The target was a fibronectin type-III domain of human CDO (cell adhesion molecule-related/down-regulated by oncogenes). The site combined a face of β-strands with an adjoining loop, and the binder was a 126-residue nanobody. All structures and binding outcomes were computed, with no experimental measurement behind them.

Target sequence: APIILSPPQTHTPDTYNLVWRAGKDGGLPINAYFVKYRKLDDGVGMLGSWHTVRVPGSENELHLAELEPSSLYEVLMVARSAAGEGQPAMLTFRTSKEK

Starting nanobody: QVQLVESGGGLVQAGDSLRLSCAASGRTFGNYKMGWFRQALGKEREFVAVIGWNILKTYYTDSVKGRFTISRDNAKNTVYLQMNSLKPEDTAVYYCARLNPYANGKFSEEENYDYWGQGTQVTVSS

Modelled complex:
Amino acid sequence: APIILSPPQTHTPDTYNLVWRAGKDGGLPINAYFVKYRKLDDGVGMLGSWHTVRVPGSENELHLAELEPSSLYEVLMVARSAAGEGQPAMLTFRTSKEK
Amino acid sequence: QVQLVESGGGLVQAGDSLRLSCAASGRTFGNYKMGWFRQALGKEREFVAVIGWNILKTYYTDSVKGRFTISRDNAKNTVYLQMNSLKPEDTAVYYCARLNPYANGKFSEEENYDYWGQGTQVTVSS
Repeated sequence: APIILSPPQTHTPDTYNLVWRAGKDGGLPINAYFVKYRKLDDGVGMLGSWHTVRVPGSENELHLAELEPSSLYEVLMVARSAAGEGQPAMLTFRTSKEK
Repeated sequence: QVQLVESGGGLVQAGDSLRLSCAASGRTFGNYKMGWFRQALGKEREFVAVIGWNILKTYYTDSVKGRFTISRDNAKNTVYLQMNSLKPEDTAVYYCARLNPYANGKFSEEENYDYWGQGTQVTVSS
């Protein structure tokens, strides 16, 4: 699984810089990362649909934009190699207040 | 392979408190959302509570709000359900479950959970 390095909060109300490093991958090159994210719906208990972004395996960061302020978001990401997808990495982060 | 084992159930009187534990063994457990369900005799299994991983956000079914508290100790791979002010209608088998990380829909739907414990019986006498 990838190892997420970015902190679980932002200085901005509508963006998040997701940063990670490669985890153990069994010795095969990583072809891509699939980064999924969604807003958590406080008080309703809904698991929303994932927004999915494919990132080249040579990359180790992704800028998420157009996020809602004062909100919780969930990230789920997997690395893909010739052997298939690894275990997911997960993190919840919080956006800051609107200025 | 993940195994979930509940403990802490028993027979208590109305108004008593009880703390349930759910220990995970096997593979990595600590970064998944975890929940509690319960099933009373003759009824469908119903959602009780869920807790997140690193930001410990919780959600409860209405009938237990203010009385039950879900918590977790990630170092011990353990989830807890503190049950206060117990009522006879809380009598059920209580199950710990792991939310499927790819699931869509509601926290309250048991089909969104991919690993389940065996359950622990809680009986609240009047």

Both chains are numbered sequentially, without an antibody numbering scheme. Initially, the nanobody's CDR1 met target Met90 and Glu74, CDR2 lay against Leu72, Thr92 and Phe93, and CDR3 followed the target loop through Gly45 and Leu47. Each variant was made from, and compared with, the best design so far, termed the incumbent. All mutations were in the nanobody.

## Variant 1: Asn54Leu

Owing to Asn54Leu, the modelled complex weakened. In CDR2, Asn54 had rested against target Thr92 and hydrogen-bonded to its backbone. Leucine is similar in size but lacks the polar amide, a plausible cause, although the variant could not be placed reliably.

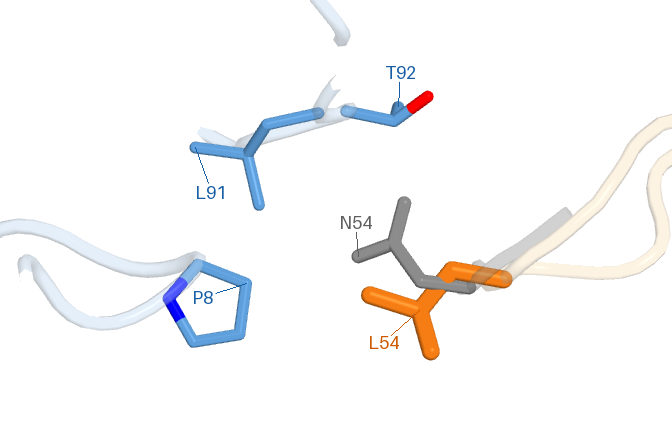
Asn54Leu near target Pro8, Leu91 and Thr92, with the old side chain gray, the new one orange and target residues blue. In every panel, a dashed line is a polar contact in that particular model; the description keeps to bonds found in a majority of the models.

## Variant 2: Gly105Val

The Gly105Val form was predicted to perform far worse than the incumbent. Gly105 in CDR3 had formed a main-chain hydrogen bond with target Leu47. The new pose was uncertain, but a branched side chain may have crowded this close approach.

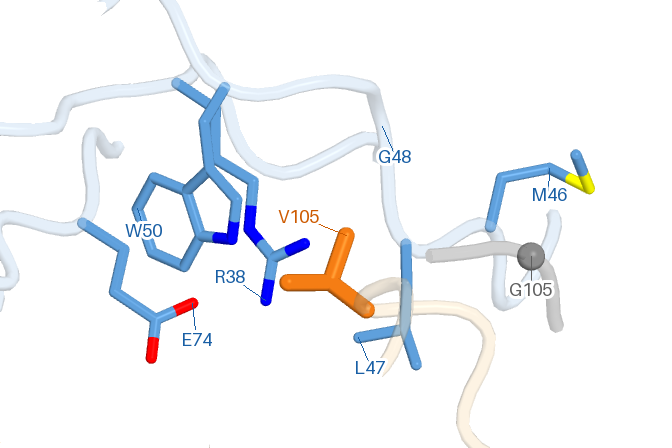
Gly105Val overlaid on the earlier pose, near target Arg38, Met46 and Leu47.

## Variant 3: Ile55Val + Asn112Leu

The computed effect of Ile55Val + Asn112Leu on binding was negative. Ile55 in CDR2 had packed against target Leu72, Thr92 and Phe93, whereas Asn112 in CDR3 only grazed Leu47. Valine offers less nonpolar surface, but no dependable pose emerged and neither mutation was tested alone.

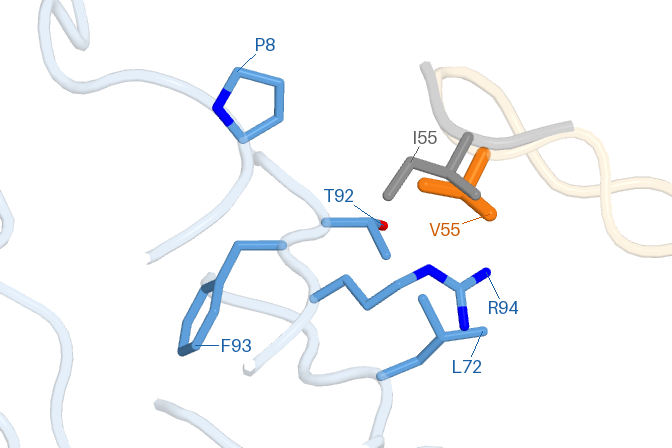
Ile55Val near target Leu72, Thr92 and Phe93.

## Variant 4: Asn54Gly

With Asn54Gly, the predicted complex weakened, and its arrangement was unresolved. Glycine removed the side chain that had bonded to target Thr92. Since leucine also fared worse, the amide probably mattered more here than bulk alone.

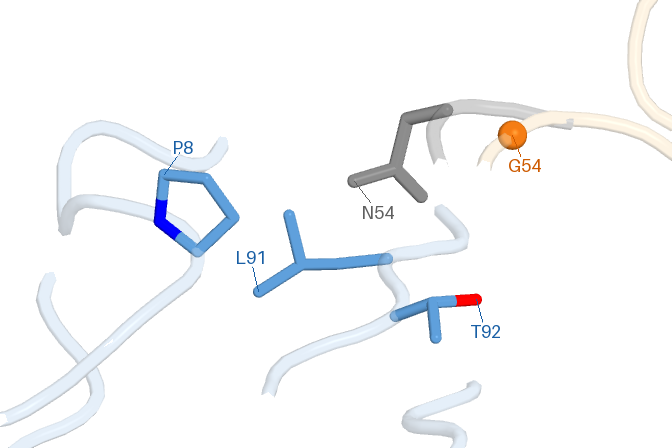
Asn54Gly near target Leu91 and Thr92.

## Variant 5: Trp53Lys + Phe107Met

The Trp53Lys + Phe107Met form outperformed the incumbent in prediction and replaced it. Trp53 in CDR2 had scarcely reached target Met90, whereas Lys53 lay against Glu74 and formed a salt bridge with it. In CDR3, Met107 kept the phenylalanine's main-chain bond to target Gly45 and its packing on Gly45 and Leu47, and added Met46.

Elsewhere, nanobody Lys33 gained contact with target Leu47, and Tyr102 a backbone hydrogen bond to target Trp50. Nanobody Asn54 lost its bond to Thr92, and Ile55 left Thr92 and Phe93. Charge pairing and a flexible side chain suited to the loop may have outweighed these losses, but the two contributions were not separated.

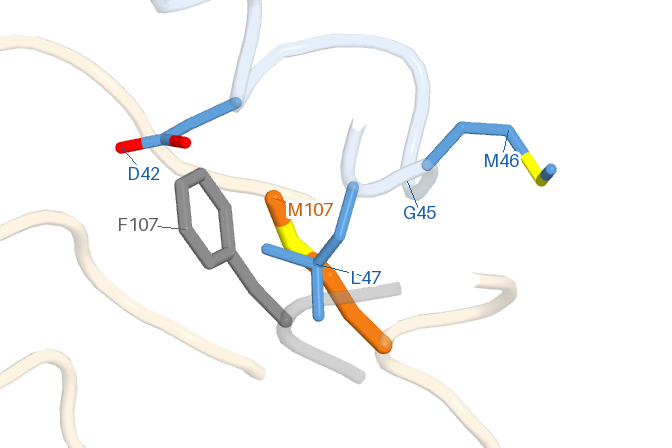
Phe107Met near target Gly45, Met46 and Leu47.

## Variant 6: Gly52Ile + Pro101Thr

The predicted effect of Gly52Ile + Pro101Thr was strongly negative. Gly52 in CDR2 had made no persistent target contact, while Pro101 in CDR3 had packed on target Leu76 and Met90. No reliable pose was obtained. Losing proline's rigid, nonpolar ring or adding bulk at position 52 could have been responsible.

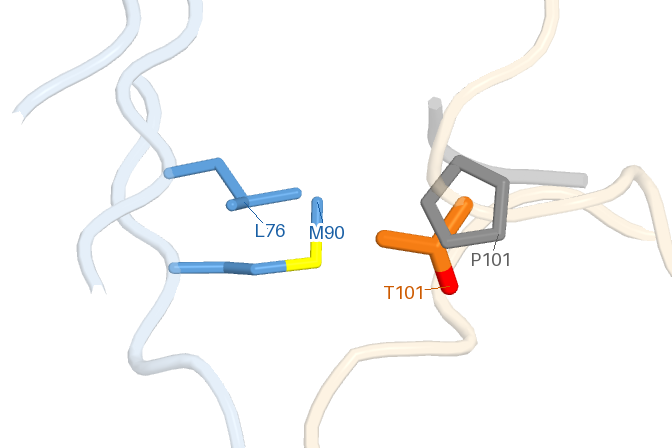
Pro101Thr near target Leu76 and Met90.

## Variant 7: Asn104Tyr + Lys106Leu

Owing to Asn104Tyr + Lys106Leu, the computed complex weakened. Within CDR3, Asn104 had brushed target Arg38 and the stretch from Leu47 to Trp50, and Lys106 had lain against Met46. Greater hydrophobicity brought no apparent benefit, and the uncertain pose left the cause open.

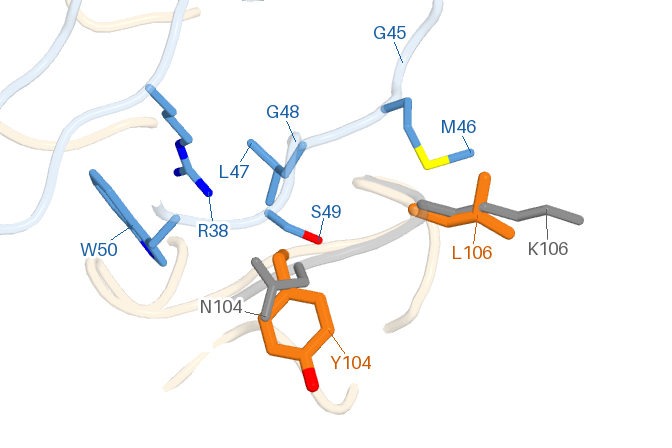
Asn104Tyr + Lys106Leu near target Arg38, Met46, Leu47 and Trp50.

## Variant 8: Ala103Phe + Ser108His

The Ala103Phe + Ser108His form was predicted to fall far below the incumbent. In CDR3, the backbone of Ala103 had hydrogen-bonded to target Arg38, and Ser108 had only skimmed Gly45. Either larger side chain might have displaced CDR3, though the variant's position could not be established.

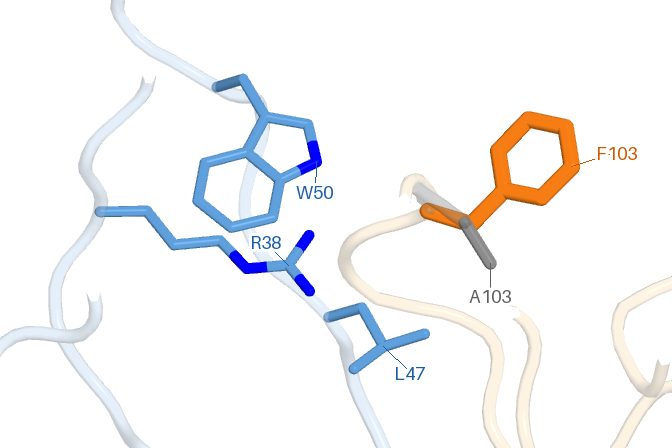
Ala103Phe overlaid on the earlier pose, near target Arg38, Leu47 and Trp50.

## Variant 9: Tyr102Asp + Ala103Asn

The modelled effect of Tyr102Asp + Ala103Asn was strongly negative, with no trustworthy pose. Tyr102 had packed on target Lys36 and Leu76 and bonded through its backbone to Trp50, while Ala103 had bonded to Arg38. A short, charged aspartate would replace aromatic packing poorly, but enlarging position 103 may also have contributed.

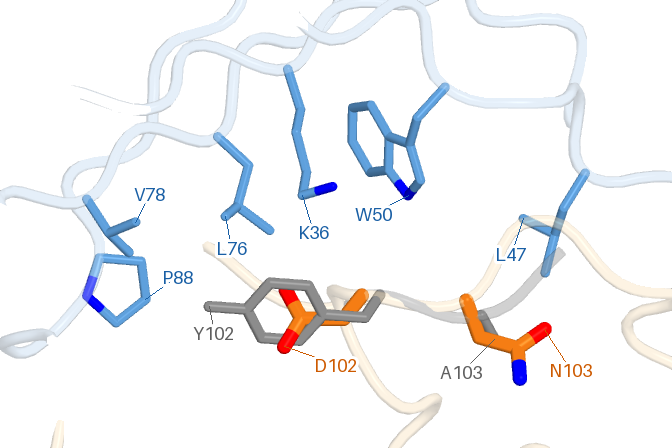
Tyr102Asp + Ala103Asn overlaid on the earlier pose, near target Lys36, Trp50 and Leu76.

## Variant 10: Asn31Thr + Tyr59Asn

With Asn31Thr + Tyr59Asn, the predicted complex weakened greatly. Asn31 in CDR1 had contacted target Met90, and Tyr59 in CDR2 had covered Val44 and Gly45. Asparagine would cover less of this loop, although the pairing of mutations and an ill-defined pose prevented firm attribution.

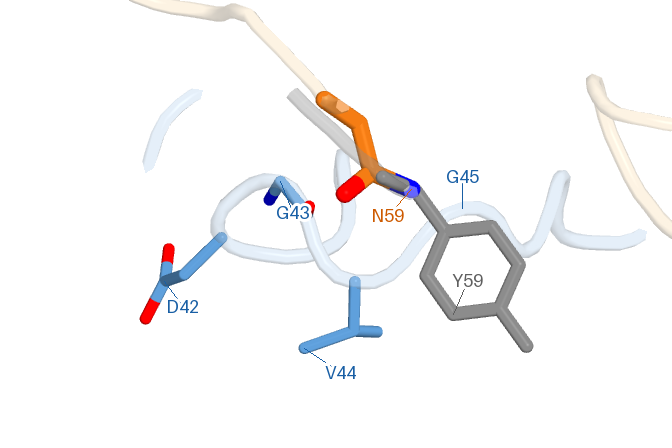
Tyr59Asn near target Val44 and Gly45.

## Variant 11: Leu99Lys

The Leu99Lys form performed far worse than the incumbent in the calculations. Leu99 in CDR3 had packed against target Leu47. The new contacts were undetermined, but placing a charge in this nonpolar pairing was probably costly.

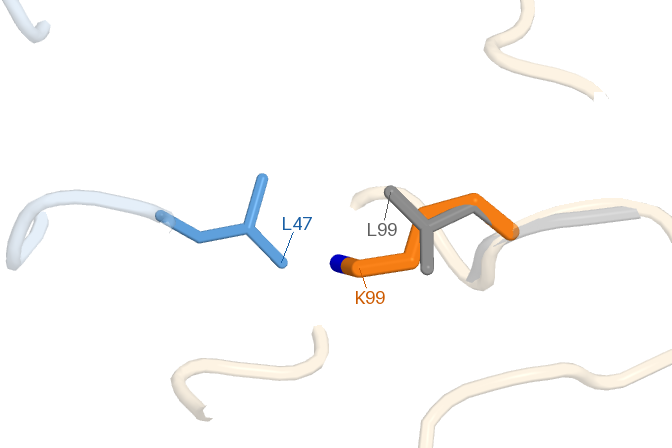
Leu99Lys overlaid on the earlier pose, near target Leu47.

## Variant 12: Gly105Asp

The computed effect of Gly105Asp was strongly negative, and no convincing pose was found. Like valine, aspartate added bulk where the nanobody backbone had bonded to target Leu47, suggesting a constraint of space or conformation regardless of polarity.

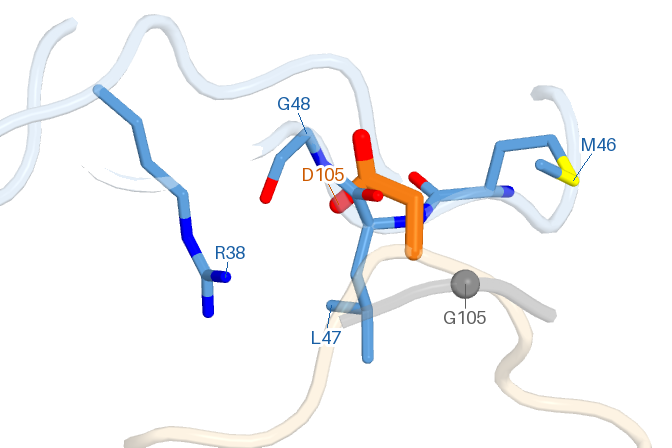
Gly105Asp overlaid on the earlier pose, near target Arg38, Met46 and Leu47.

## Variant 13: Gly52Lys + Ser108Phe

Owing to Gly52Lys + Ser108Phe, the modelled complex weakened sharply and lacked a clear pose. Gly52 had no lasting target contact and Ser108 only a marginal one with Gly45, so lost contacts did not explain the result. Both positions may need small residues, though neither was tested alone.

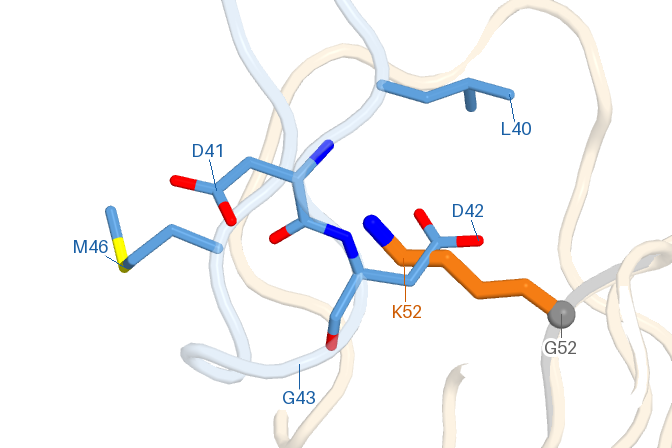
Gly52Lys overlaid on the earlier pose, near target Asp41, Asp42 and Met46.

## Variant 14: Lys33Arg

The Lys33Arg form was predicted to outperform the incumbent and succeeded it. Lys33 in CDR1 had formed a salt bridge with target Glu74 and packed on Leu47. Arginine kept both interactions and added packing and a salt bridge with Asp42, while remaining near the like-charged target Arg38. Its longer reach and broad guanidinium group probably allowed it to engage both carboxylates.

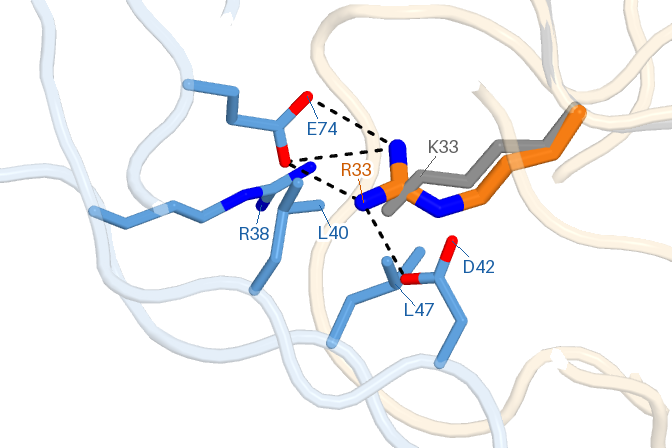
Lys33Arg near target Arg38, Asp42, Leu47 and Glu74.

## Variant 15: Tyr102Phe + Asn104Asp

The predicted effect of Tyr102Phe + Asn104Asp was positive, making this the incumbent. Phe102 retained the packing on target Lys36 and Leu76 and the backbone bond to Trp50, and added Pro88, so the tyrosine hydroxyl appeared dispensable. Asn104 had hydrogen-bonded to target Arg38 in the preceding design, whereas Asp104 only grazed it and the nearby loop.

In CDR2, Ile55 gained packing on target Leu40, and Lys57 a hydrogen bond to the Asp41 backbone. Closer nonpolar contact may have helped, but neither mutation could be credited alone.

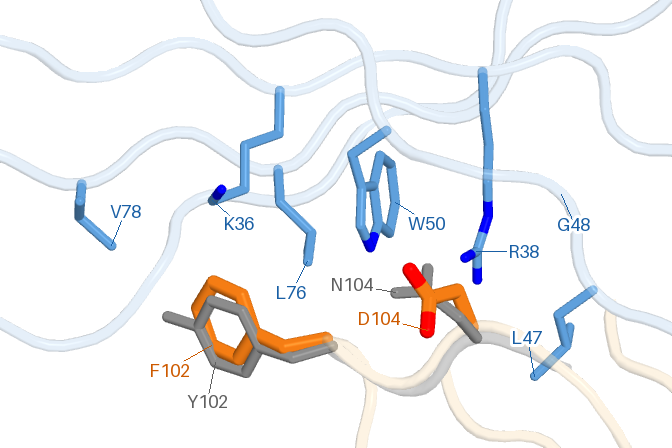
Tyr102Phe + Asn104Asp near target Lys36, Arg38, Trp50 and Leu76.

## Variant 16: Gly105Ser

With Gly105Ser, the computed complex weakened greatly and could not be positioned with confidence. Even serine was poorly tolerated at the main-chain bond to target Leu47. This suggested that no side chain fitted there, or that CDR3 needed a conformation favored by glycine.

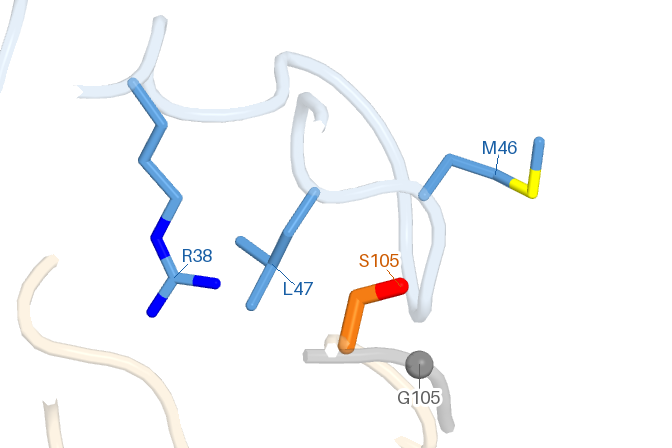
Gly105Ser near target Arg38, Met46 and Leu47.

## Final design and target preferences

Variant 15 was the best overall, carrying Lys33Arg + Trp53Lys + Tyr102Phe + Asn104Asp + Phe107Met. It was predicted to bind far better than the starting nanobody, with moderate confidence in the modelled interface.

Final nanobody: QVQLVESGGGLVQAGDSLRLSCAASGRTFGNYRMGWFRQALGKEREFVAVIGKNILKTYYTDSVKGRFTISRDNAKNTVYLQMNSLKPEDTAVYYCARLNPFADGKMSEEENYDYWGQGTQVTVSS

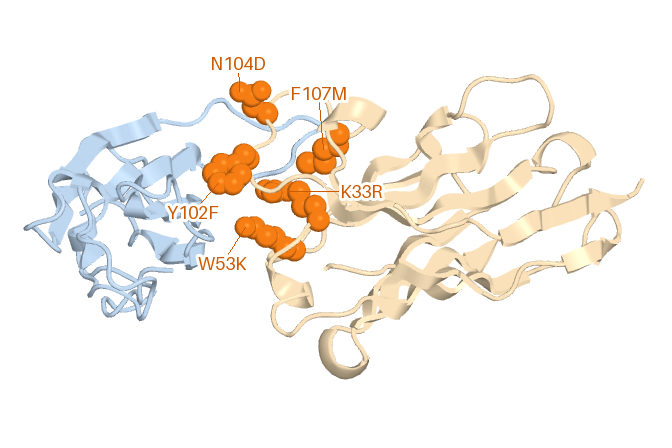
The final complex, with the target pale blue, the nanobody pale orange and side chains differing from the start as orange spheres.

The predictions favored a CDR3 held close to the target by backbone hydrogen bonds, from nanobody Phe102 to Trp50, Ala103 to Arg38, Gly105 to Leu47 and Met107 to Gly45. Nonpolar packing accompanied these bonds, with Leu99 and Met107 on target Leu47, Pro101 on Leu76, and an aromatic ring at position 102 against Lys36, Leu76 and Pro88. The target's acidic residues suited long, basic side chains, with nanobody Arg33 bridging Asp42 and Glu74, and Lys53 also pairing with Glu74. In CDR2, the favored design kept Asn54 bonded to target Thr92, Ile55 on Leu40 and Tyr59 over Val44 and Gly45.

The changes most clearly disfavored were any tested replacement of Gly105, a lysine at position 99 and, less severely, loss of the Asn54 amide in the starting design. Enlarging positions 52, 103 or 108, or placing small polar residues at 59, 101 or 102, also accompanied poorer predictions, though only in paired mutations.